# Replacements in an antibody Fv against a bacterial plasmid stabilization protein

The binder covered a mostly helical surface of a bacterial plasmid stabilization protein, along with a strand near its N terminus. Hydrophobic side chains lay there among basic and acidic ones.

Target sequence: MKFRIEKSFARDVDKIYDKRVLKKLRTIISMFEKVETIYEIPHVKKMEGYNTYYRIKISDYRLGIEMISTKEAILVRFLHRKDIYKYFPRKKQK

Starting Fv: VH: EVQLQQSGPELEKPGASVKISCMASGYTFTNYSMNWVKQSNGKSLEWIGNIFHVDGKIRYNQKFKDKATLTVDKSSSTAYMQLKSLTSEDSAVYYCARSFLFFKGFQELDYWGQGTSVTVSS VL: DIVMTQSPATLSVTPGDRVSLSCRASQSVDDDLHWYQQKSHESPRLLIKYNEQVNIPSRFSGSGSGSDFTLSINSVEPEDVGVYYCQNGYSTPLTFGSGTKLEIK

Backbone model:
């Protein structure tokens, strides 16, 4: 499965210093290259009320994902569970 | 398959500048950092710096901060390194090498270019 | 800067020998220690990251943590000739050892 990362994800990760969390995150990111569907990744859930947004539980953190197709994901946010739902997914109309 | 294709050998005079390219293919260029490594006399490996072009952050080894300039062109998936004010001490083989996207440890160099020889005439 | 010290500088062996290459860091690098093989006229190749093999023959293994690391080859083959480097991946600047040259008698 293909993935891309957003600048917001990179900035979120840059603020994390817990190496155990970062190692788990790296393991999950490596799985994106190997899996056929997002459901093969452990602790994934589709976000309620949305068709294309998912989150993956990593310790006390959440990896926010946007699926732009069945075979391509965008890594959007990586925030503590108490903060992720304030900022992801963003509800904006065009 | 991941490939890093570097530009060809350079022969330059002292005081000149050279710009080496590293064209990436077989992966999403923006998902990884690009590193540059100097190898002198077929032995010593020295890390020059890296660039993560999603956020544009560049990190230099302080030894090279006044020698090297790192840039990228996202549209061509190509990284560049310019070396200025060349001396005989800059004669070496220069490699590009890929590493993981965030720079908090975890900096193994998993794929390397073929190397670019730079020779500075005396 | 973290200084990486490798020993021995050169190791001359017979095919089938078991060998160990030492790498010592001047400070702890946790488990962020990586090994590369460079054959003559080639670029370095990542062999081992975090003491784990990377698409390489099972005769290669890495061990250690903190500041003392070992690359082991349990039965050397003629194709293993080259220079082996350890690398600090823990902190900037990334640093390499001076290498151990493995050669066949």
């Amino acid at each position: 499965m293909k993935f891309r990362i957003e600048k917001s994800f990179a900035r979120d990760v840059d603020k994390i210093y817990d190496k155990r969390v970062l190692k788990k995150l790296r393991t999950i990111i490596s799985m994106f290259e190997k899996v056929e569907t997002i459901y093969e990744i452990p602790h994934v859930k589709k976000m309620e009320g949305y068709n294309t947004y998912y989150r993956i539980k990593i310790s006390d953190y959440r990896l926010g994902i946007e699926m732009i197709s069945t075979k391509e994901a965008i890594l959007v946010r990586f925030l503590h569970r108490k903060d992720i739902y304030k900022y992801f997914p963003r509800k904006k109309q065009k | 398959e991941v490939q890093l294709q570097q530009s060809g050998p350079e022969l330059e005079k002292p005081g000149a500048s050279v710009k080496i390219s590293c064209m990436a293919s077989g992966y999403t260029f923006t998902n990884y950092s690009m590193n540059w490594v100097k190898q002198s006399n077929g032995k010593s490996l020295e890390w020059i710096g890296n660039i993560f072009h999603v956020d544009g952050k560049i990190r230099y080894n302080q030894k090279f901060k006044d020698k090297a300039t790192l840039t990228v062109d996202k549209s061509s998936s190509t990284a560049y390194m310019q070396l200025k004010s060349l001396t005989s001490e800059d004669s070496a083989v220069y490699y590009c090498a890929r590493s993981f996207l965030f720079f908090k440890g975890f900096q193994e160099l998993d794929y390397w270019g073929q190397g670019t020889s730079v020779t500075v005439s005396s | 800067d973290i200084v990486m010290t490798q020993s021995p500088a050169t190791l001359s062996v017979t095919p089938g020998d078991r060998v160990s290459l030492s790498c010592r860091a001047s400070q702890s690098v946790d488990d962020d220690l990586h090994w590369y093989q460079q054959k003559s006229h080639e670029s370095p190749r990542l062999l081992i990251k975090y003491n784990e093999q990377v698409n390489i023959p099972s005769r290669f293994s890495g061990s250690g943590s903190g500041s003392d690391f070992t690359l082991s080859i349990n039965s050397v083959e003629p194709e293993d000739v080259g220079v082996y480097y350890c690398q600090n991946g823990y902190s900037t600047p990334l640093t390499f050892g001076s290498g151990t040259k493995l050669e066949i008698k």

All structures and outcomes here were model predictions, and none came from experiment. Numbering runs sequentially along each chain. Binder residues carry the prefix VH or VL, and all others belong to the target.

At the start, the first two VH loops met the target strand at Phe3 and Ile5, CDR-H3 lay against Val13, Leu22, Arg26 and Ile29, and VL reached Lys19 and Lys23. Each trial was built on and compared with the reference, the best design up to that point.

## 1. VH Y32I+L101Q

The predicted verdict on VH Y32I+L101Q was a greatly impaired binder. VH Tyr32 had hydrogen-bonded to target Glu33 and VH Leu101 had rested against Ile5, whereas neither new residue held a steady contact. Either loss could have been responsible. The starting design remained the reference.

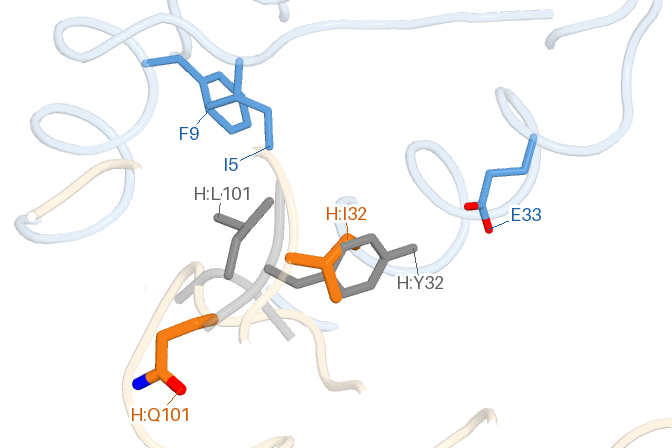
VH Y32I+L101Q with target Ile5, Phe9 and Glu33, showing old side chains in gray, new ones in orange and target residues in blue. In every panel, a dashed line is a polar contact in that particular model; the text follows the consensus of the predictions, so the two can differ.

## 2. VH N31M

The computed effect of VH N31M was unfavorable for binding, and it was dropped. Methionine still lay against target Phe3 but lost the hydrogen bond that asparagine had made to its backbone, suggesting that the strand rewarded a polar partner.

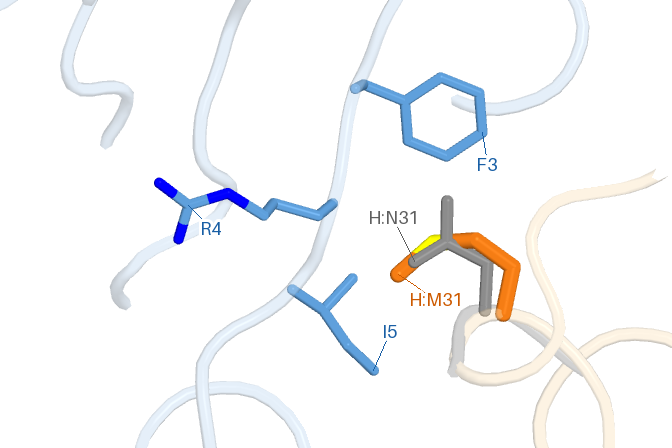
VH N31M beside target Phe3, Arg4 and Ile5.

## 3. VH V54L+K104P

With VH V54L+K104P, the Fv was predicted to be a tighter partner, and it became the reference. VH Leu54 kept valine's contacts with target Ile5 and Lys7. VH Pro104 gave up lysine's contacts, including hydrogen bonds to the Asp14 and Ile16 backbone, while VH Phe100 gained Phe3. Leucine may have filled its site better, or proline may have stiffened CDR-H3, but neither was tested alone.

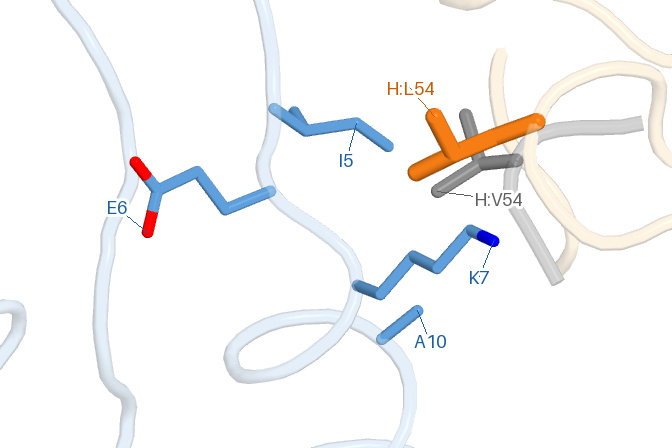
VH V54L beside target Ile5, Glu6, Lys7 and Ala10.

## 4. VH R59K

Under VH R59K, predicted affinity hardly moved, and the reference stood. Neither basic side chain held the target steadily. The pose shifted, and new contacts at target Arg4 and Ile5 perhaps offset the lost salt bridge from VH Lys57 to Asp14.

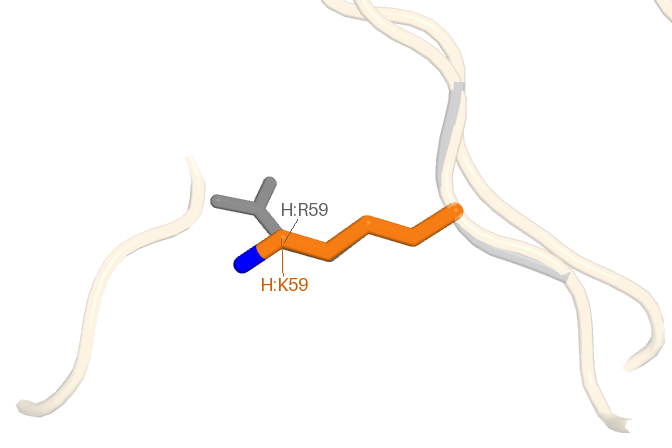
VH R59K, with the old binder laid onto the new pose.

## 5. VH F52L

VH F52L was modelled as an impaired binder and set aside. Phenylalanine had only grazed target Ile5 and Ala10, and leucine brushed Ala10 alone. VH Phe100 and VH Phe103 also lost Arg26, so the ring may have helped position CDR-H3.

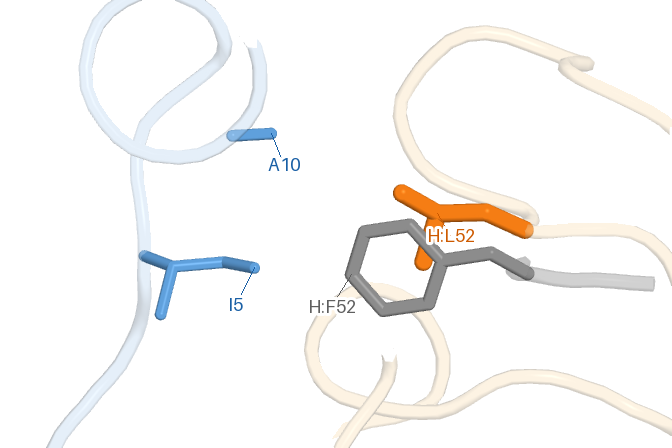
VH F52L near target Ile5 and Ala10.

## 6. VH F102Y+F106K

The predicted effect of VH F102Y+F106K was strongly unfavorable, and neither was kept. VH Phe102 had nestled against target Phe9, Ala10 and Val13, but tyrosine merely skimmed Asp14. VH Phe106 had covered Lys19, Leu22, Lys23 and Arg26, while lysine retained only Arg26, a like charge. Both replacements probably brought polarity where nonpolar packing was preferred.

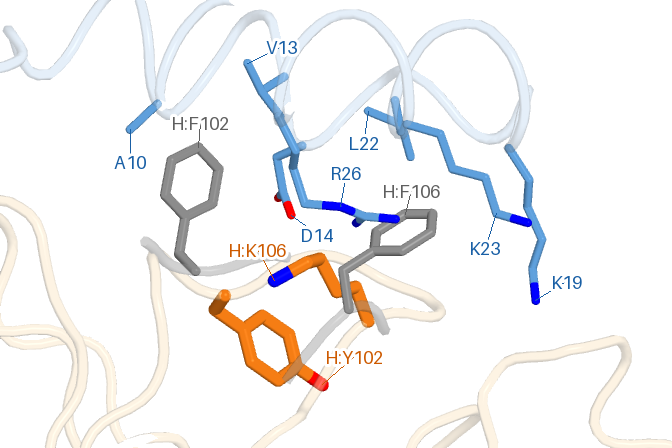
VH F102Y+F106K with target Ala10, Val13, Asp14, Lys19, Leu22, Lys23 and Arg26.

## 7. VH Y32E+L54F

With VH Y32E+L54F, the target was expected to find the Fv a looser partner, so the reference stayed. VH Glu32 replaced the hydrogen bond to target Glu33 with a nearby negative charge. VH Phe54 kept Ile5 and Lys7 and added Glu6. Repulsion was a plausible cause, though the bulkier ring could also have contributed.

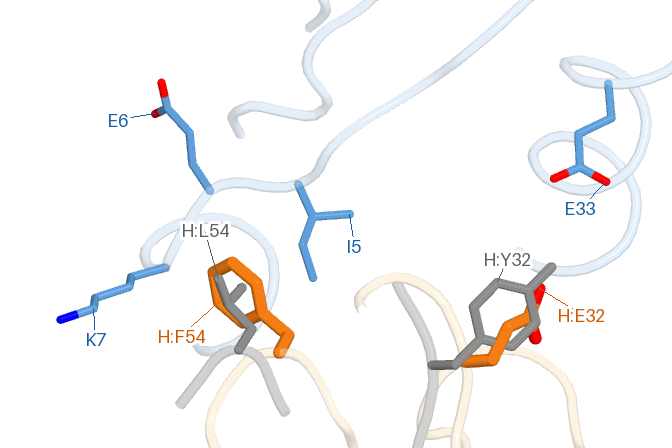
VH Y32E+L54F with target Ile5, Glu6, Lys7 and Glu33.

## 8. VH N31V+F100H

Under VH N31V+F100H, computed affinity fell sharply, and the pair was discarded. VH Val31 touched target Phe3 and Ile5 without the backbone hydrogen bond. VH His100 bonded to Glu33 but surrendered phenylalanine's packing against Phe3, Arg26 and Ile29. The new polar contact apparently could not repay these losses.

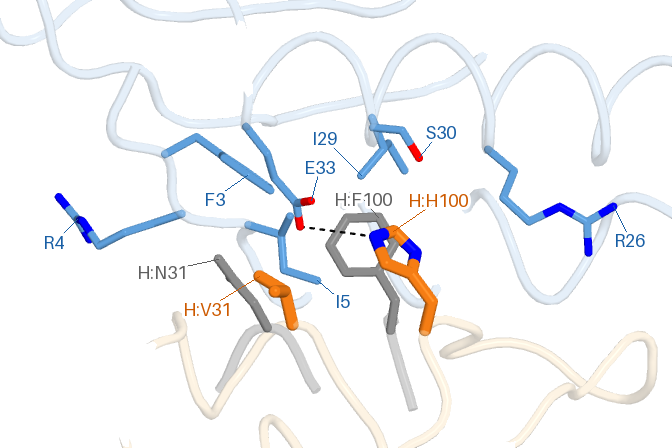
VH N31V+F100H with target Phe3, Ile5, Arg26, Ile29 and Glu33.

## 9. VH Y32L+F103I

The modelled verdict on VH Y32L+F103I was a severely impaired binder, and neither was retained. VH Leu32 had no hydroxyl to offer target Glu33. VH Phe103 had spanned Val13, Leu25 and Arg26, whereas the smaller isoleucine reached only Val13. The two losses could not be weighed separately.

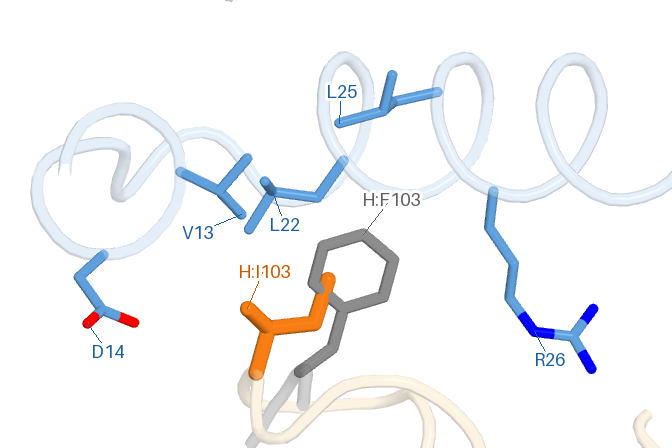
VH F103I with target Val13, Leu22, Leu25 and Arg26.

## 10. VH N31D + VL S91R

VH N31D + VL S91R was computed to be highly unfavorable for binding and was dropped. VH Asp31 left target Phe3 for Arg4 and Ile5, and VH Tyr32 lost its bond to Glu33. VL Ser91 had lightly touched Lys19, while arginine found no steady partner. Positive charge near that lysine may have added to the cost.

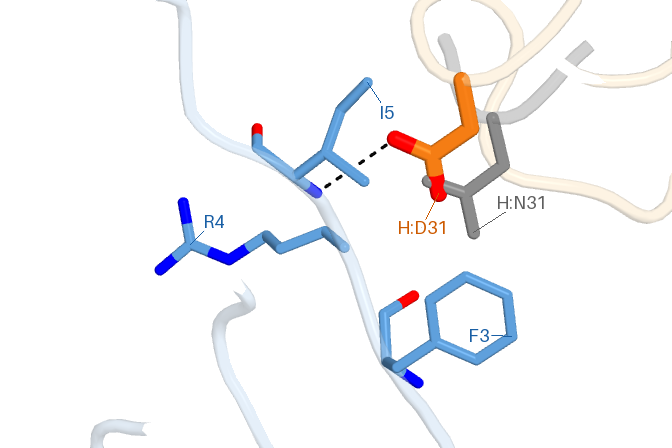
VH N31D beside target Phe3, Arg4 and Ile5.

## 11. VH Y32R

VH Y32R made the Fv a far looser predicted partner, leaving the reference unchanged. Arginine turned the hydrogen bond with target Glu33 into a salt bridge, but VH Phe100 lost Phe3 and VL Lys49 came near the like-charged Arg26. Tyrosine's shape therefore seemed to matter more than complementary charge.

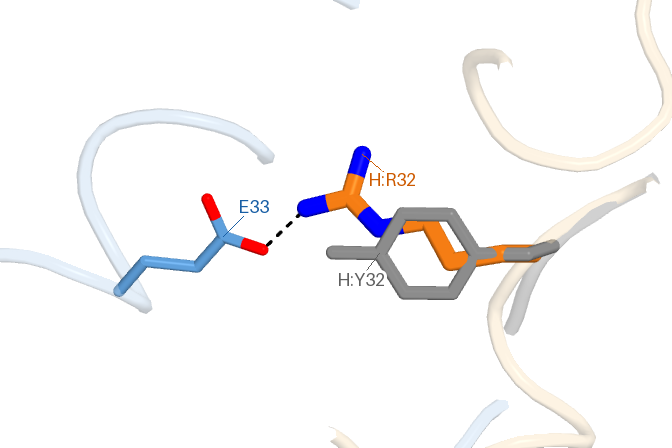
VH Y32R with target Glu33.

## 12. VH G105Y

Under VH G105Y, predicted affinity moved upward, and this variant became the reference. Glycine had made no steady contact, whereas tyrosine lay against target Lys19 and Leu22. Its ring probably helped by covering the leucine and the lysine's hydrocarbon stem, with no contact lost elsewhere.

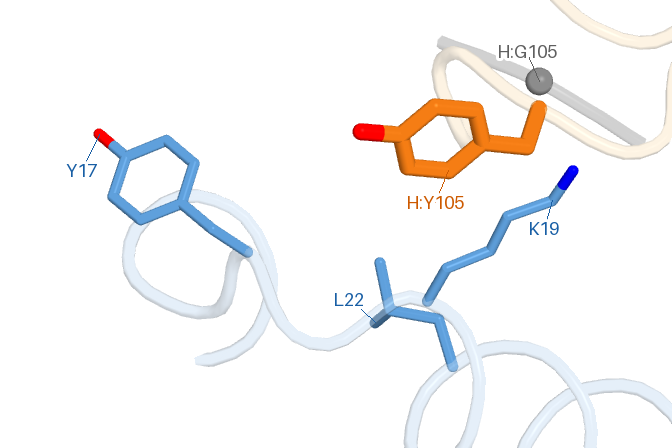
VH G105Y with target Tyr17, Lys19 and Leu22.

## 13. VH E108D

VH E108D was modelled as a roughly equivalent binder and was not adopted. The shorter aspartate preserved the salt bridge with target Arg26, suggesting that either acid could reach it.

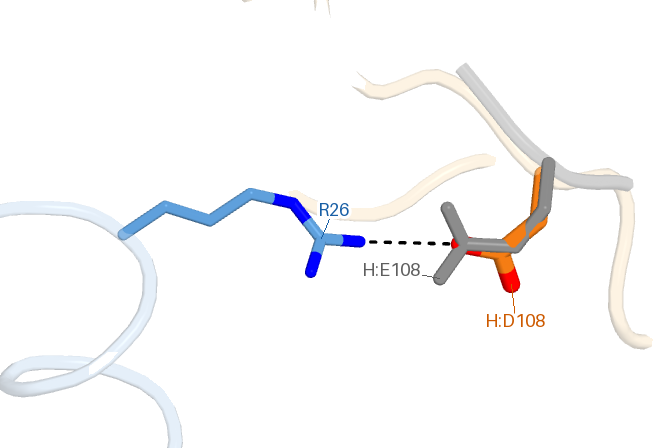
VH E108D with target Arg26.

## 14. VH F106L

The computed effect of VH F106L was strongly unfavorable, so phenylalanine stayed. Leucine kept target Leu22 and Lys23, and its backbone still bonded to Arg26, but packing against Lys19 and Arg26 disappeared. Neighboring CDR-H3 contacts also changed. Hydrophobicity without the broad ring seemed insufficient.

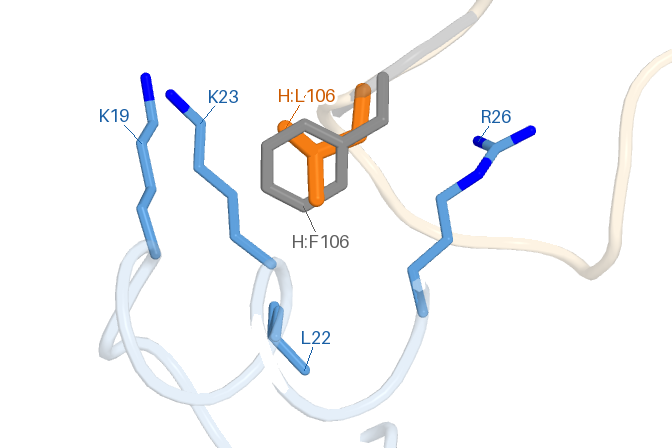
VH F106L with target Lys19, Leu22, Lys23 and Arg26.

## 15. VH H53P + VL Q53R

With VH H53P + VL Q53R, the target was expected to find the Fv a tighter partner, and both replacements entered the reference. Neither position held a steady target contact before or after, so the contacts did not explain the gain.

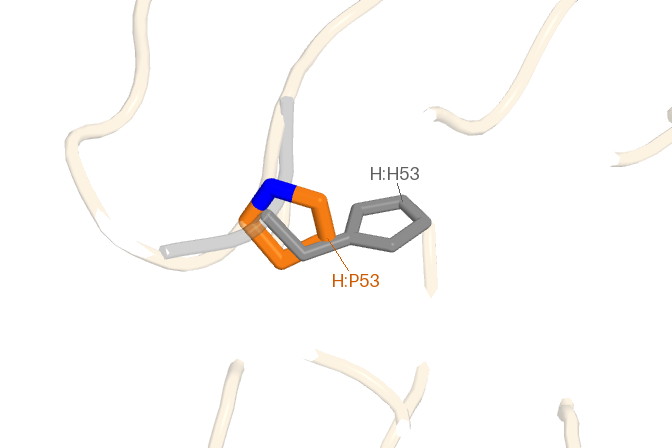
VH H53P, with no target residue close enough to draw.

## 16. VH Y105N + VL Y90D

Under VH Y105N + VL Y90D, modelled affinity stayed about level, and the reference stood. VH Asn105 kept target Lys19 but lost Leu22, and the VH Phe106 backbone lost its bond to Arg26. VL Asp90 exchanged packing against Lys19 for a salt bridge, which may have compensated.

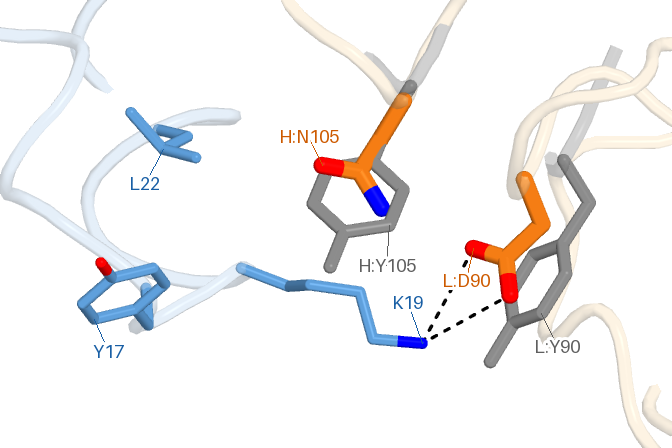
VH Y105N + VL Y90D with target Tyr17, Lys19 and Leu22.

## 17. VH F102S

The predicted verdict on VH F102S was a greatly impaired binder, and it was rejected. Small, polar serine kept none of the ring's contacts with target Phe9, Ala10 and Val13, probably leaving that hydrophobic patch uncovered.

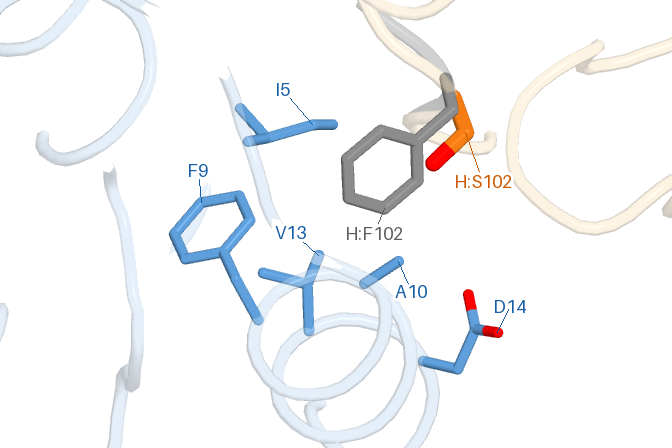
VH F102S with target Ile5, Phe9, Ala10, Val13 and Asp14.

## 18. VH Y105H + VL D32S

The computed effect of VH Y105H + VL D32S was about neutral, and the pair was not carried forward. VH His105 held target Lys19 but not Leu22, and VL Ser32 gave up a salt bridge to Lys19. The contacts did not show why these losses were tolerated, though VL Asp30 also paired with that lysine in the reference.

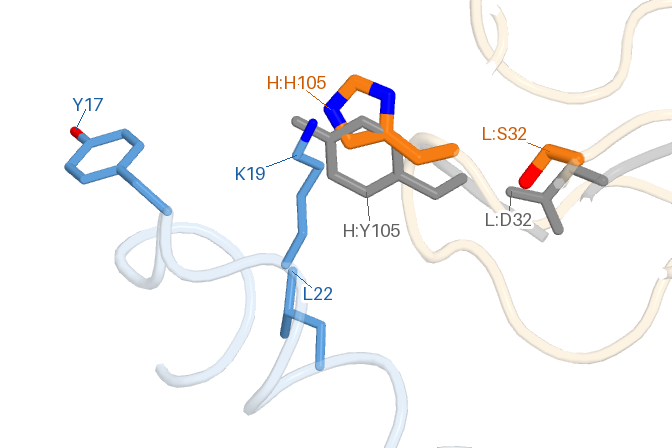
VH Y105H + VL D32S with target Tyr17, Lys19 and Leu22.

## The final design and what the target wanted

The best design came from trial 15 and was predicted to be far better than the start. It carried VH H53P+V54L+K104P+G105Y and VL Q53R.

Final Fv: VH: EVQLQQSGPELEKPGASVKISCMASGYTFTNYSMNWVKQSNGKSLEWIGNIFPLDGKIRYNQKFKDKATLTVDKSSSTAYMQLKSLTSEDSAVYYCARSFLFFPYFQELDYWGQGTSVTVSS VL: DIVMTQSPATLSVTPGDRVSLSCRASQSVDDDLHWYQQKSHESPRLLIKYNERVNIPSRFSGSGSGSDFTLSINSVEPEDVGVYYCQNGYSTPLTFGSGTKLEIK

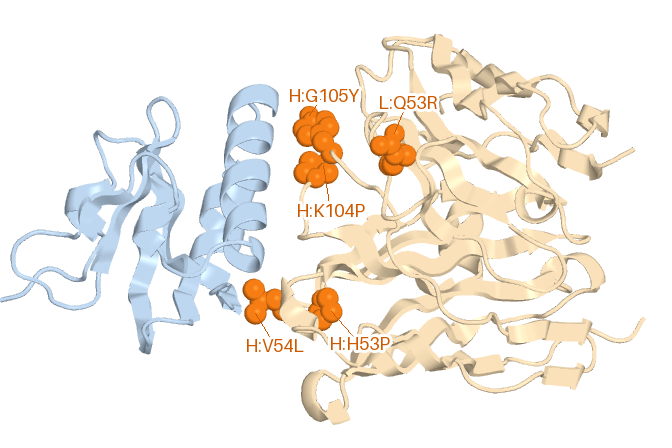
The final complex, with the target in pale blue, the binder in pale orange and side chains that differ from the start as orange spheres.

The predictions favored an aromatic CDR-H3 spread over the target helices. Single replacements gave the clearest support for VH Phe102 against Phe9, Ala10 and Val13, and for VH Phe106 across Lys19, Leu22, Lys23 and Arg26. Support for VH Phe100 and VH Phe103 came only from paired replacements. VH Tyr105 improved on glycine, although asparagine and histidine were tolerated there in pairs.

Around this core, the predictions favored VH Asn31 at the Phe3 backbone, VH Tyr32 at Glu33 and a ring at VH position 52. Either acid at VH position 108 served Arg26, and VL aspartates met Lys19 and Lys23. VH Leu54, the two new VH prolines and VL Arg53 were supported only in their tested pairs.

The predictions argued against shrinking the core phenylalanines or making them polar, against placing an acid beside Glu33, and against trading VH Tyr32 for a salt bridge.